# Nanobody edits against a DUF7716 domain-containing protein

The target was a DUF7716 domain-containing protein from Oscillospiraceae.

Target sequence: MENMQITTIKDALINAPNLLWSDSLFLPDTLIWELETKAVICDPDDVESEDDEIPQIAKEMGLPLSIGIQDIQQVMDNARQQVEDCSIEQLFEAFLYYYDNDAFIEF

Starting nanobody, numbered sequentially: EVQLVESGGGLVQAGGSLRLFCAASGFTLKRAPAAWLRQAPGKRREWVALIKRANSTEYADSVKDRFTISRDNAKNTVSLQMNSLKPEDTAIYFCARIRPTGSILWGQGTQVTVSS

Here is the predicted structure of the unmutated complex.
């Protein structure tokens, strides 16, 4: 609905504590993700019809993959508990590890 | 220990079929892009088939319509169905997992030999 946000992976990771836990980050089905990879944050249930699996903006931007903001928040918090003053590169590494493994990275 | 293990290779007559399996341990293939590559004697390793995170697939022209890559999330495996095999398909076949950073985890490979 009106609470969608076009963003990058970088900005989503940095701003995770301020994002709505019930939203999802929608991502492209590409082999490689980078910090500047475009993404959308929105309510995953905000679909235009009952037959739609993802929000219209995610479909229009070609972003079929997703991960919940609550998961991202937990991953970022976990990384910051392990490394004081985590760099964006460390946060990105933690995010990618979690996405691939359904587990928190150990630095 | 994270690893990929290929199986299903062997000797087969031209025109025959073979199914390769790639099993992951120490990590999940559920959302990971995975590929099959092959290396014939004296040649560089070439990609054969790719399955992406949302299960869309891509194939090298030389195997298109003969090979099918698929994923079985319950078994944590990726497979390659190879039909209408030709002697030029003879190679060591490698399973690969592609990380979002672009780095690749390789299996040890399985030999496929197609006799005429």
């Amino acid at each position: 609905m009106e609470n969608m946000q076009i963003t990058t992976i970088k900005d989503a990771l940095i701003n995770a504590p301020n994002l709505l836990w019930s939203d999802s980050l929608f991502l492209p089905d590409t082999l490689i993700w980078e910090l500047e990879t475009k993404a959308v944050i929105c309510d995953p249930d905000d679909v235009e019809s009952e037959d739609d699996e993802i929000p219209q903006i995610a479909k229009e931007m070609g972003l079929p993959l997703s991960i919940g903001i609550q998961d991202i928040q937990q991953v970022m918090d976990n990384a910051r508990q392990q490394v004081e003053d985590c760099s964006i590169e460390q946060l990105f590494e933690a995010f990618l590890y979690y996405y691939d493994n359904d587990a928190f990275i150990e630095f | 220990e994270v690893q990929l293990v290929e199986s299903g290779g062997g000797l087969v007559q031209a025109g025959g079929s073979l199914r390769l399996f790639c099993a992951a341990s120490g990590f999940t293939l559920k959302r990971a892009p995975a590929a099959w590559l092959r290396q014939a004697p004296g040649k560089r390793r070439e990609w054969v088939a790719l399955i992406k995170r949302a299960n869309s697939t891509e194939y090298a022209d030389s195997v298109k319509d003969r090979f099918t890559i698929s994923r079985d999330n319950a078994k944590n495996t990726v497979s390659l169905q190879m039909n209408s095999l030709k002697p030029e398909d003879t190679a060591i076949y490698f399973c690969a997992r592609i990380r979002p950073t672009g780095s690749i985890l390789w299996g040890q490979g399985t030999q496929v030999t197609v006799s005429s």

All structures and effects here came from prediction, with no binding measured.

## R53F and R99E

The first design changed binder R53 (CDR2) and R99 (CDR3), whose contacts were unknown because the starting nanobody could not be placed reliably. The pair left the predicted hold on the target looser. Placement stayed uncertain, so contacts offered no explanation.

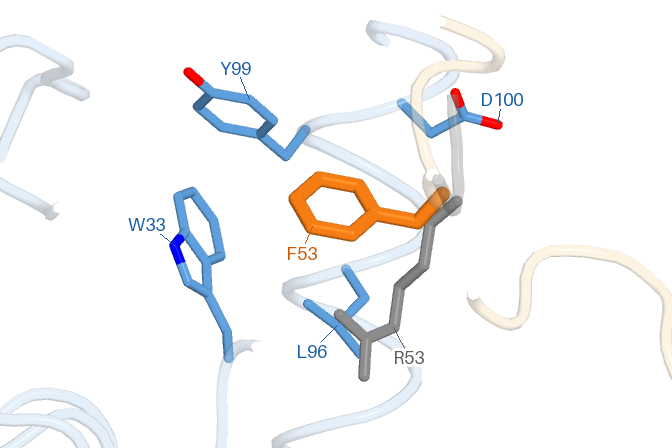
R53F near target W33, L96, Y99 and D100, with the old binder overlaid on the new pose (old side chain gray, new orange, target blue). Each close-up shows one of several predicted models, with close polar atoms joined by dashes; the discussion ignores those that don't recur across predictions.

## K52H and A54Y

Neither of these CDR2 residues had an identifiable partner. Benchmarked against the parent sequence, the variant ranked lower for predicted binding. It also lacked a trustworthy pose.

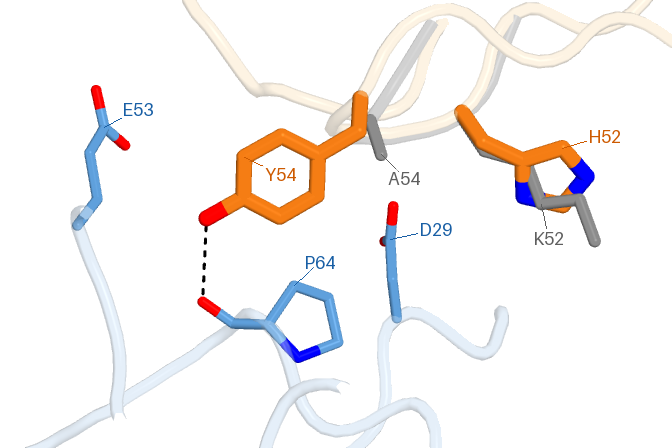
K52H and A54Y near target D29, E53 and P64, with the old binder overlaid on the new pose.

## L50I and P100I

This design put isoleucine at binder L50 (CDR2) and P100 (CDR3), again without known contacts. Predicted binding was about equivalent, and the pose remained unresolved.

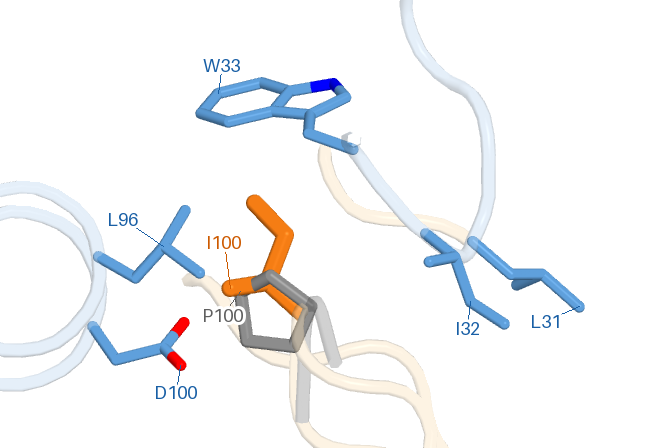
P100I near target L31, I32, W33, L96 and D100.

## P100L

Binder P100, still unplaced, became leucine. The modelled complex was far tighter, and this design became the parent sequence.

L100 nestled against target W33, L96, Y99 and D100, formed a backbone-to-backbone hydrogen bond with W33, and made another backbone hydrogen bond to D100. Leucine offers a hydrophobic side chain and the backbone NH that proline lacks. Isoleucine offers both too, so shape probably mattered, although it had been tested only alongside L50I.

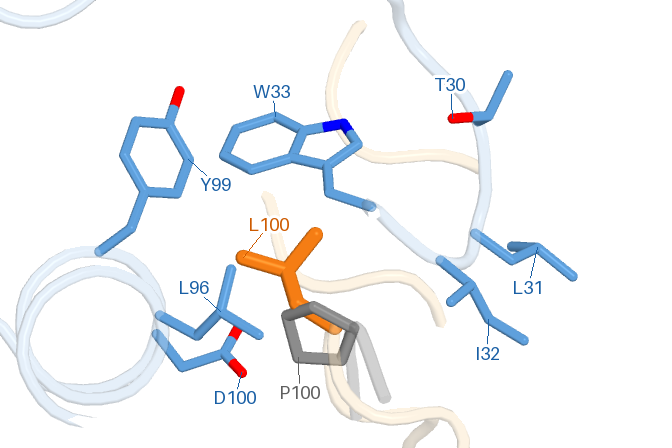
P100L near target W33, L96, Y99 and D100.

## T28S

Binder T28 in CDR1 had no consistent contact with the target. With serine, the predicted complex seemed just as tightly bound. S28 also stayed clear, consistent with a position outside the interface.

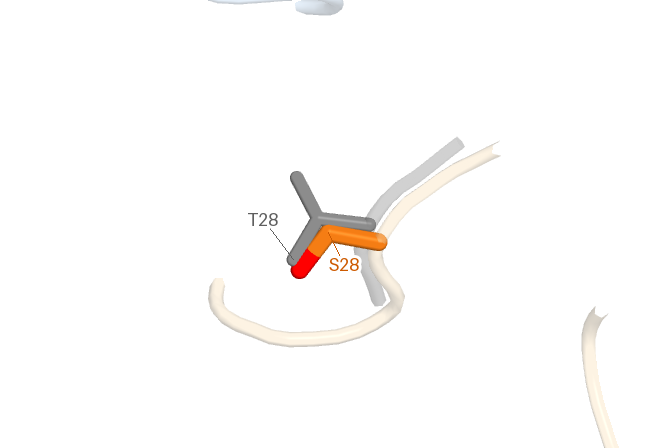
T28S, with no target residue close enough to draw.

## L100S

This edit replaced the binder leucine lying against target W33, L96, Y99 and D100. It left the predicted hold far looser.

Serine hydrogen-bonded to target D100 and still touched L96, but lost the other packing and the backbone bond with W33. Binder R53 gained contact with W33. A small polar group apparently could not replace leucine's hydrophobic bulk.

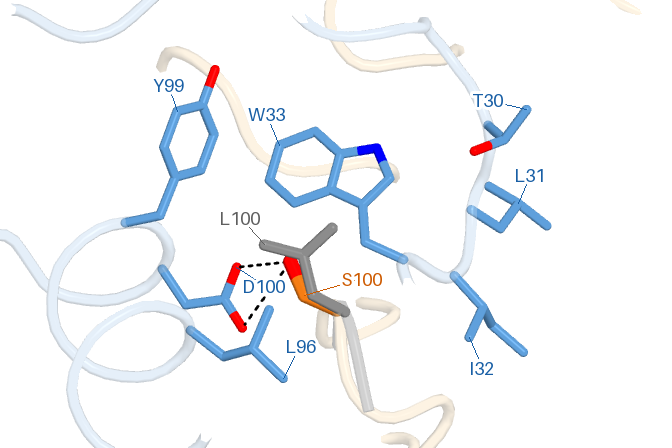
L100S near target W33, L96, Y99 and D100.

## A54G

Binder A54 rested against target D29 and P64, with a backbone hydrogen bond to D29. The glycine variant ranked far below the parent sequence for predicted binding.

The hydrogen bond survived and binder R31 reached target Y99, but both of alanine's packing contacts vanished. Its methyl probably filled useful space, and glycine may also have loosened the loop.

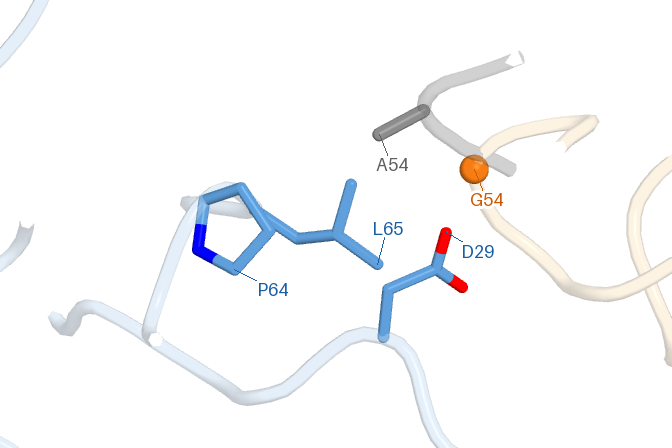
A54G near target D29, P64 and L65.

## L100F

Phenylalanine replaced binder L100, which combined hydrophobic packing with backbone bonds to target W33 and D100. Predicted binding was far weaker.

F100 kept leucine's neighbours and added target I32, while binder R31 touched target Y99. However, both backbone bonds were lost, suggesting that the larger ring displaced the loop.

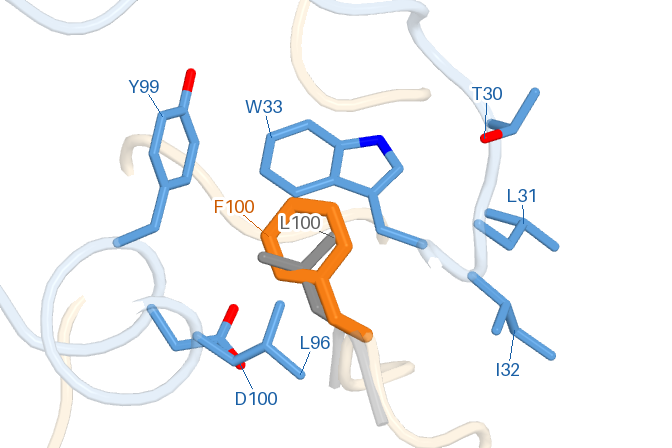
L100F near target I32, W33, L96, Y99 and D100.

## K52N and I98L

Binder K52 lay against target D29, and binder I98 (CDR3) against target L31. The doubly edited complex was predicted to be far looser and no longer had a dependable pose. Losing the positive charge beside D29 or reshaping the contact with L31 could each have been responsible.

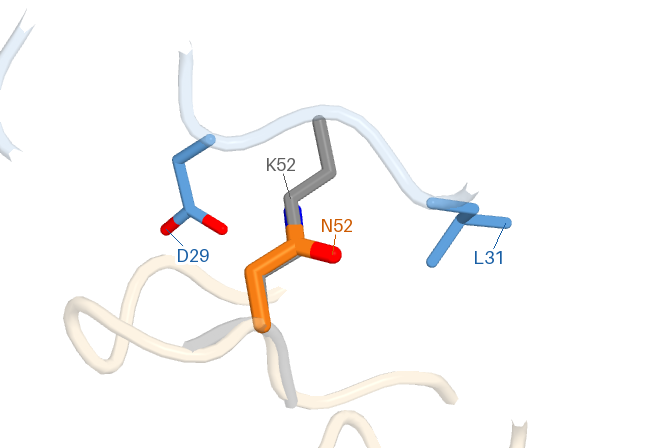
K52N near target D29 and L31.

## L29I and R99F

Binder L29 (CDR1) made no lasting contact, while binder R99 only grazed target L31 and D100. With both edits, the modelled complex seemed more tightly bound, and they were carried forward.

I29 stayed off the target, F99 settled against target D100, and binder R97 gained a salt bridge to that aspartate. The ring may have helped organize CDR3, but neither edit was tested alone.

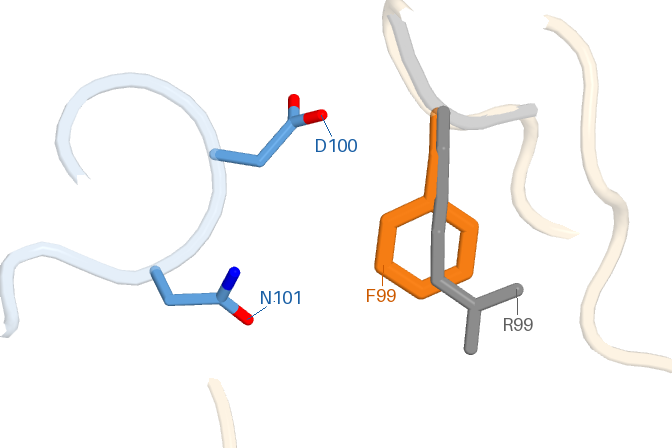
R99F near target D100 and N101.

## L100F with I29 and F99

In the updated parent sequence, binder L100 still packed against target W33, L96, Y99 and D100. Phenylalanine left the predicted hold looser.

The ring added target L31 and I32 and kept the backbone bond to D100, but the bond with W33 disappeared, as did binder I98's contact with L31. Extra bulk seemed to crowd the site.

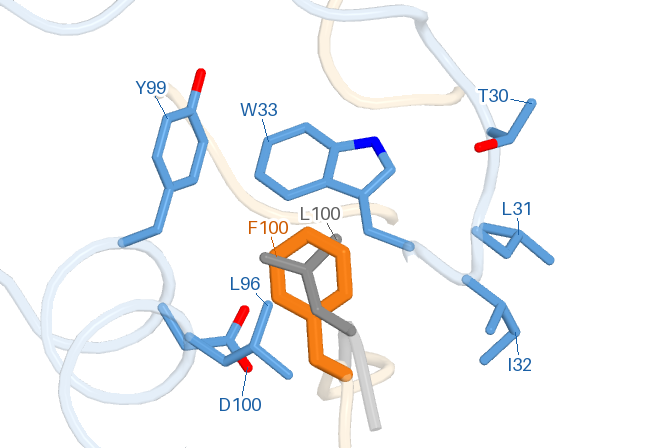
L100F near target L31, I32, W33, L96, Y99 and D100.

## G102D

Binder G102 in CDR3 only brushed target I32. The aspartate variant ranked lower for predicted binding.

D102 pressed against I32, and binder L100 lost its backbone bond with target W33. A carboxylate is a poor partner for isoleucine, and the loop may have needed glycine's flexibility.

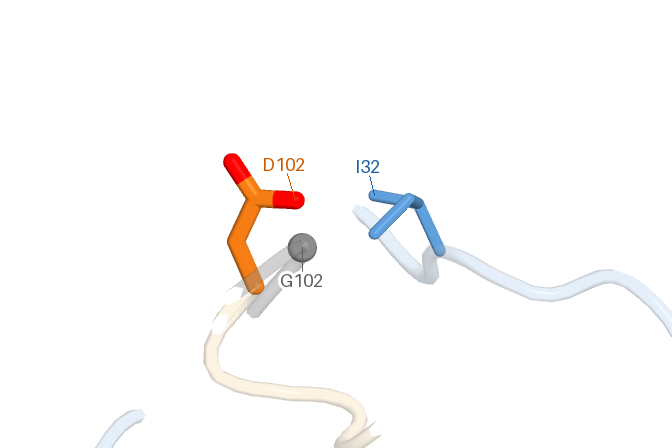
G102D near target I32.

## K52T and L100F

This design changed binder K52, beside target D29, and binder L100, in the patch around target W33. Predicted binding was weaker than for the parent sequence.

T52 hydrogen-bonded to D29, and F100 again spread its contacts while losing the backbone bond with W33. Binder R53 traded its backbone bond to D29 for a bond to target L31's backbone, and binder L50 and I98 both lost L31. Since L100F alone was already unfavorable, threonine's effect remained unclear.

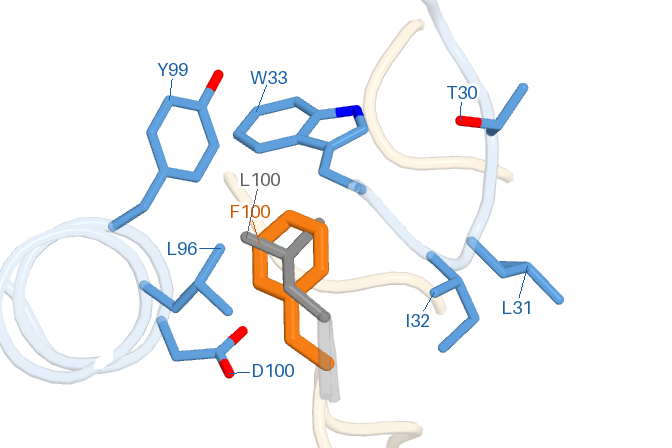
L100F near target L31, I32, W33, L96, Y99 and D100.

## L50I and A54V

Binder L50 touched target L31, and binder A54 touched target D29 and P64. The modelled complex was likely no different in strength.

Both replacements preserved their contacts, including the backbone bond to D29, and binder R53 gained contact with target Y99. These positions appeared to tolerate modest hydrophobic changes, at least together.

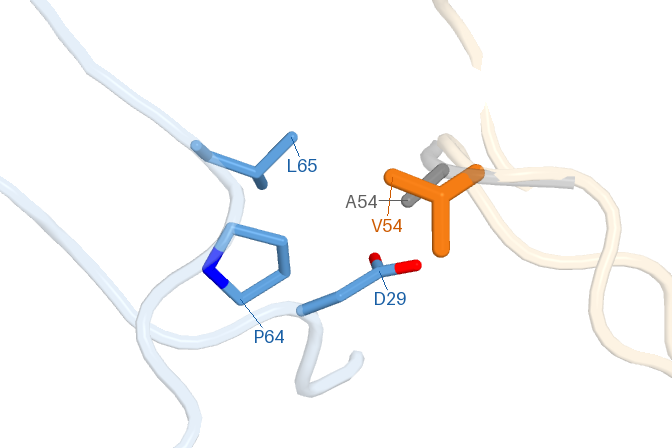
A54V near target D29, P64 and L65.

## R53L

Binder R53 made a backbone hydrogen bond to target D29, leaned on L65 and formed a salt bridge with D100. With leucine, the predicted complex seemed far more loosely bound.

L53 kept the first two contacts but could not pair with the aspartate. Binder R97's salt bridge and binder L100's backbone bond with target W33 also went, although binder T101 reached target L96. Arginine's charge and reach probably steadied both loops on the target.

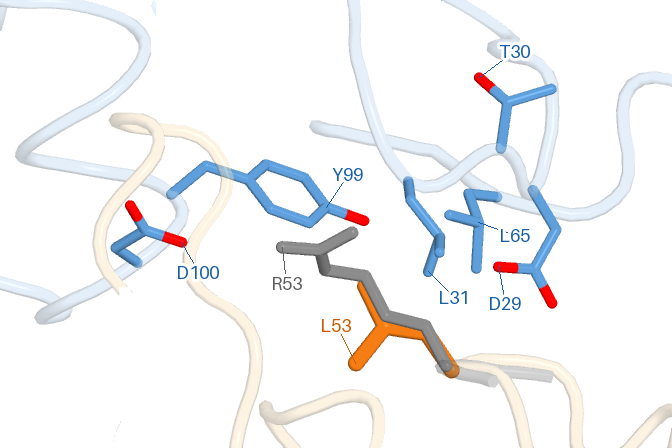
R53L near target D29, L65, Y99 and D100.

## S56V

Binder S56 in CDR2 made only glancing contact with target D29. Valine left the predicted hold about as it was. V56 had no stable partner and binder A54 lost target P64, suggesting that neither contact was essential.

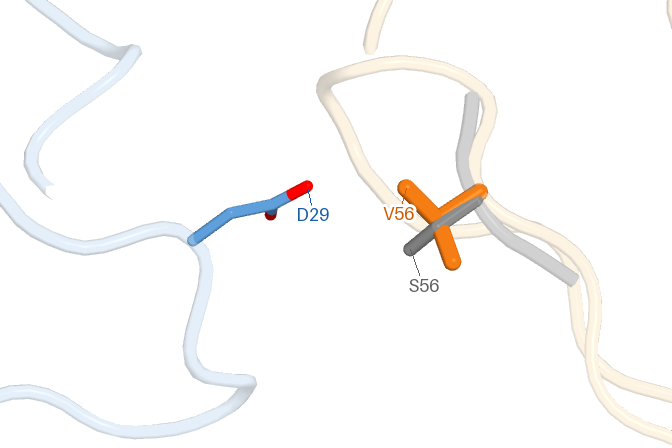
S56V near target D29.

## P33A

Binder P33 in CDR1 sat against target L31. The alanine variant ranked above the parent sequence for predicted binding and was kept.

A33 only skimmed L31, while binder R53 gained a hydrogen bond to that residue's backbone. Removing the rigid ring may have let the loops settle more favorably.

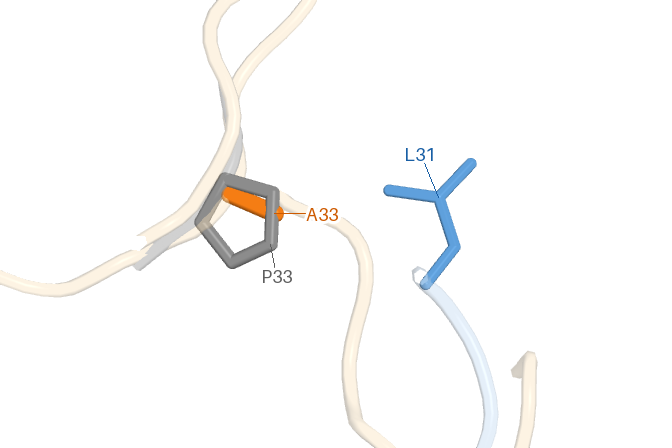
P33A near target L31.

## The final design

The best design carried L29I, P33A, R99F and P100L. It had a confident pose and far stronger predicted binding than the start.

Final sequence: EVQLVESGGGLVQAGGSLRLFCAASGFTIKRAAAAWLRQAPGKRREWVALIKRANSTEYADSVKDRFTISRDNAKNTVSLQMNSLKPEDTAIYFCARIFLTGSILWGQGTQVTVSS

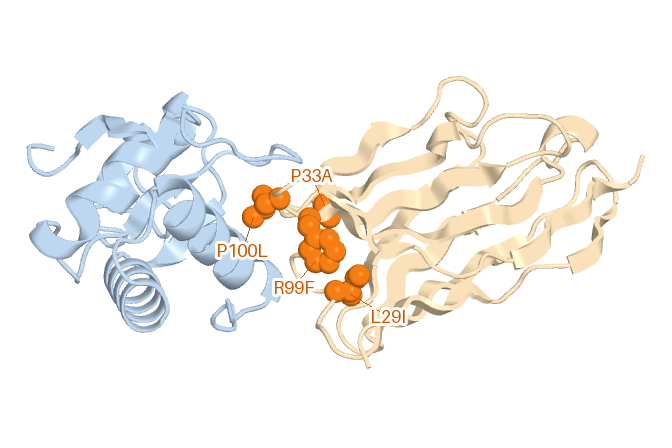
The final complex, with the target pale blue, the binder pale orange and changed side chains as orange spheres.

## What this target wants

The predictions favored leucine at binder position 100, fitted against target W33, L96, Y99 and D100 with its backbone bonded to W33. Proline, serine and phenylalanine all fared worse, and several unfavorable edits elsewhere also broke that bond.

In CDR2, they favored arginine at 53 and a small side chain at 54, beside target D29 and P64. In the final model, R53 bonded to target D29 and the backbone of T30 and L31, while binder R97 supplied the salt bridge to target D100. Binder K52 lay against D29, hydrophobic L50 and I98 covered target L31, and F99 rested against D100, though their individual contributions were not isolated. Alanine was preferred to proline at binder 33.

The predictions argued against glycine at binder 54, leucine at 53, aspartate at 102, and K52N combined with I98L. Extra contacts were of little use when they came at the expense of the backbone pairing with target W33.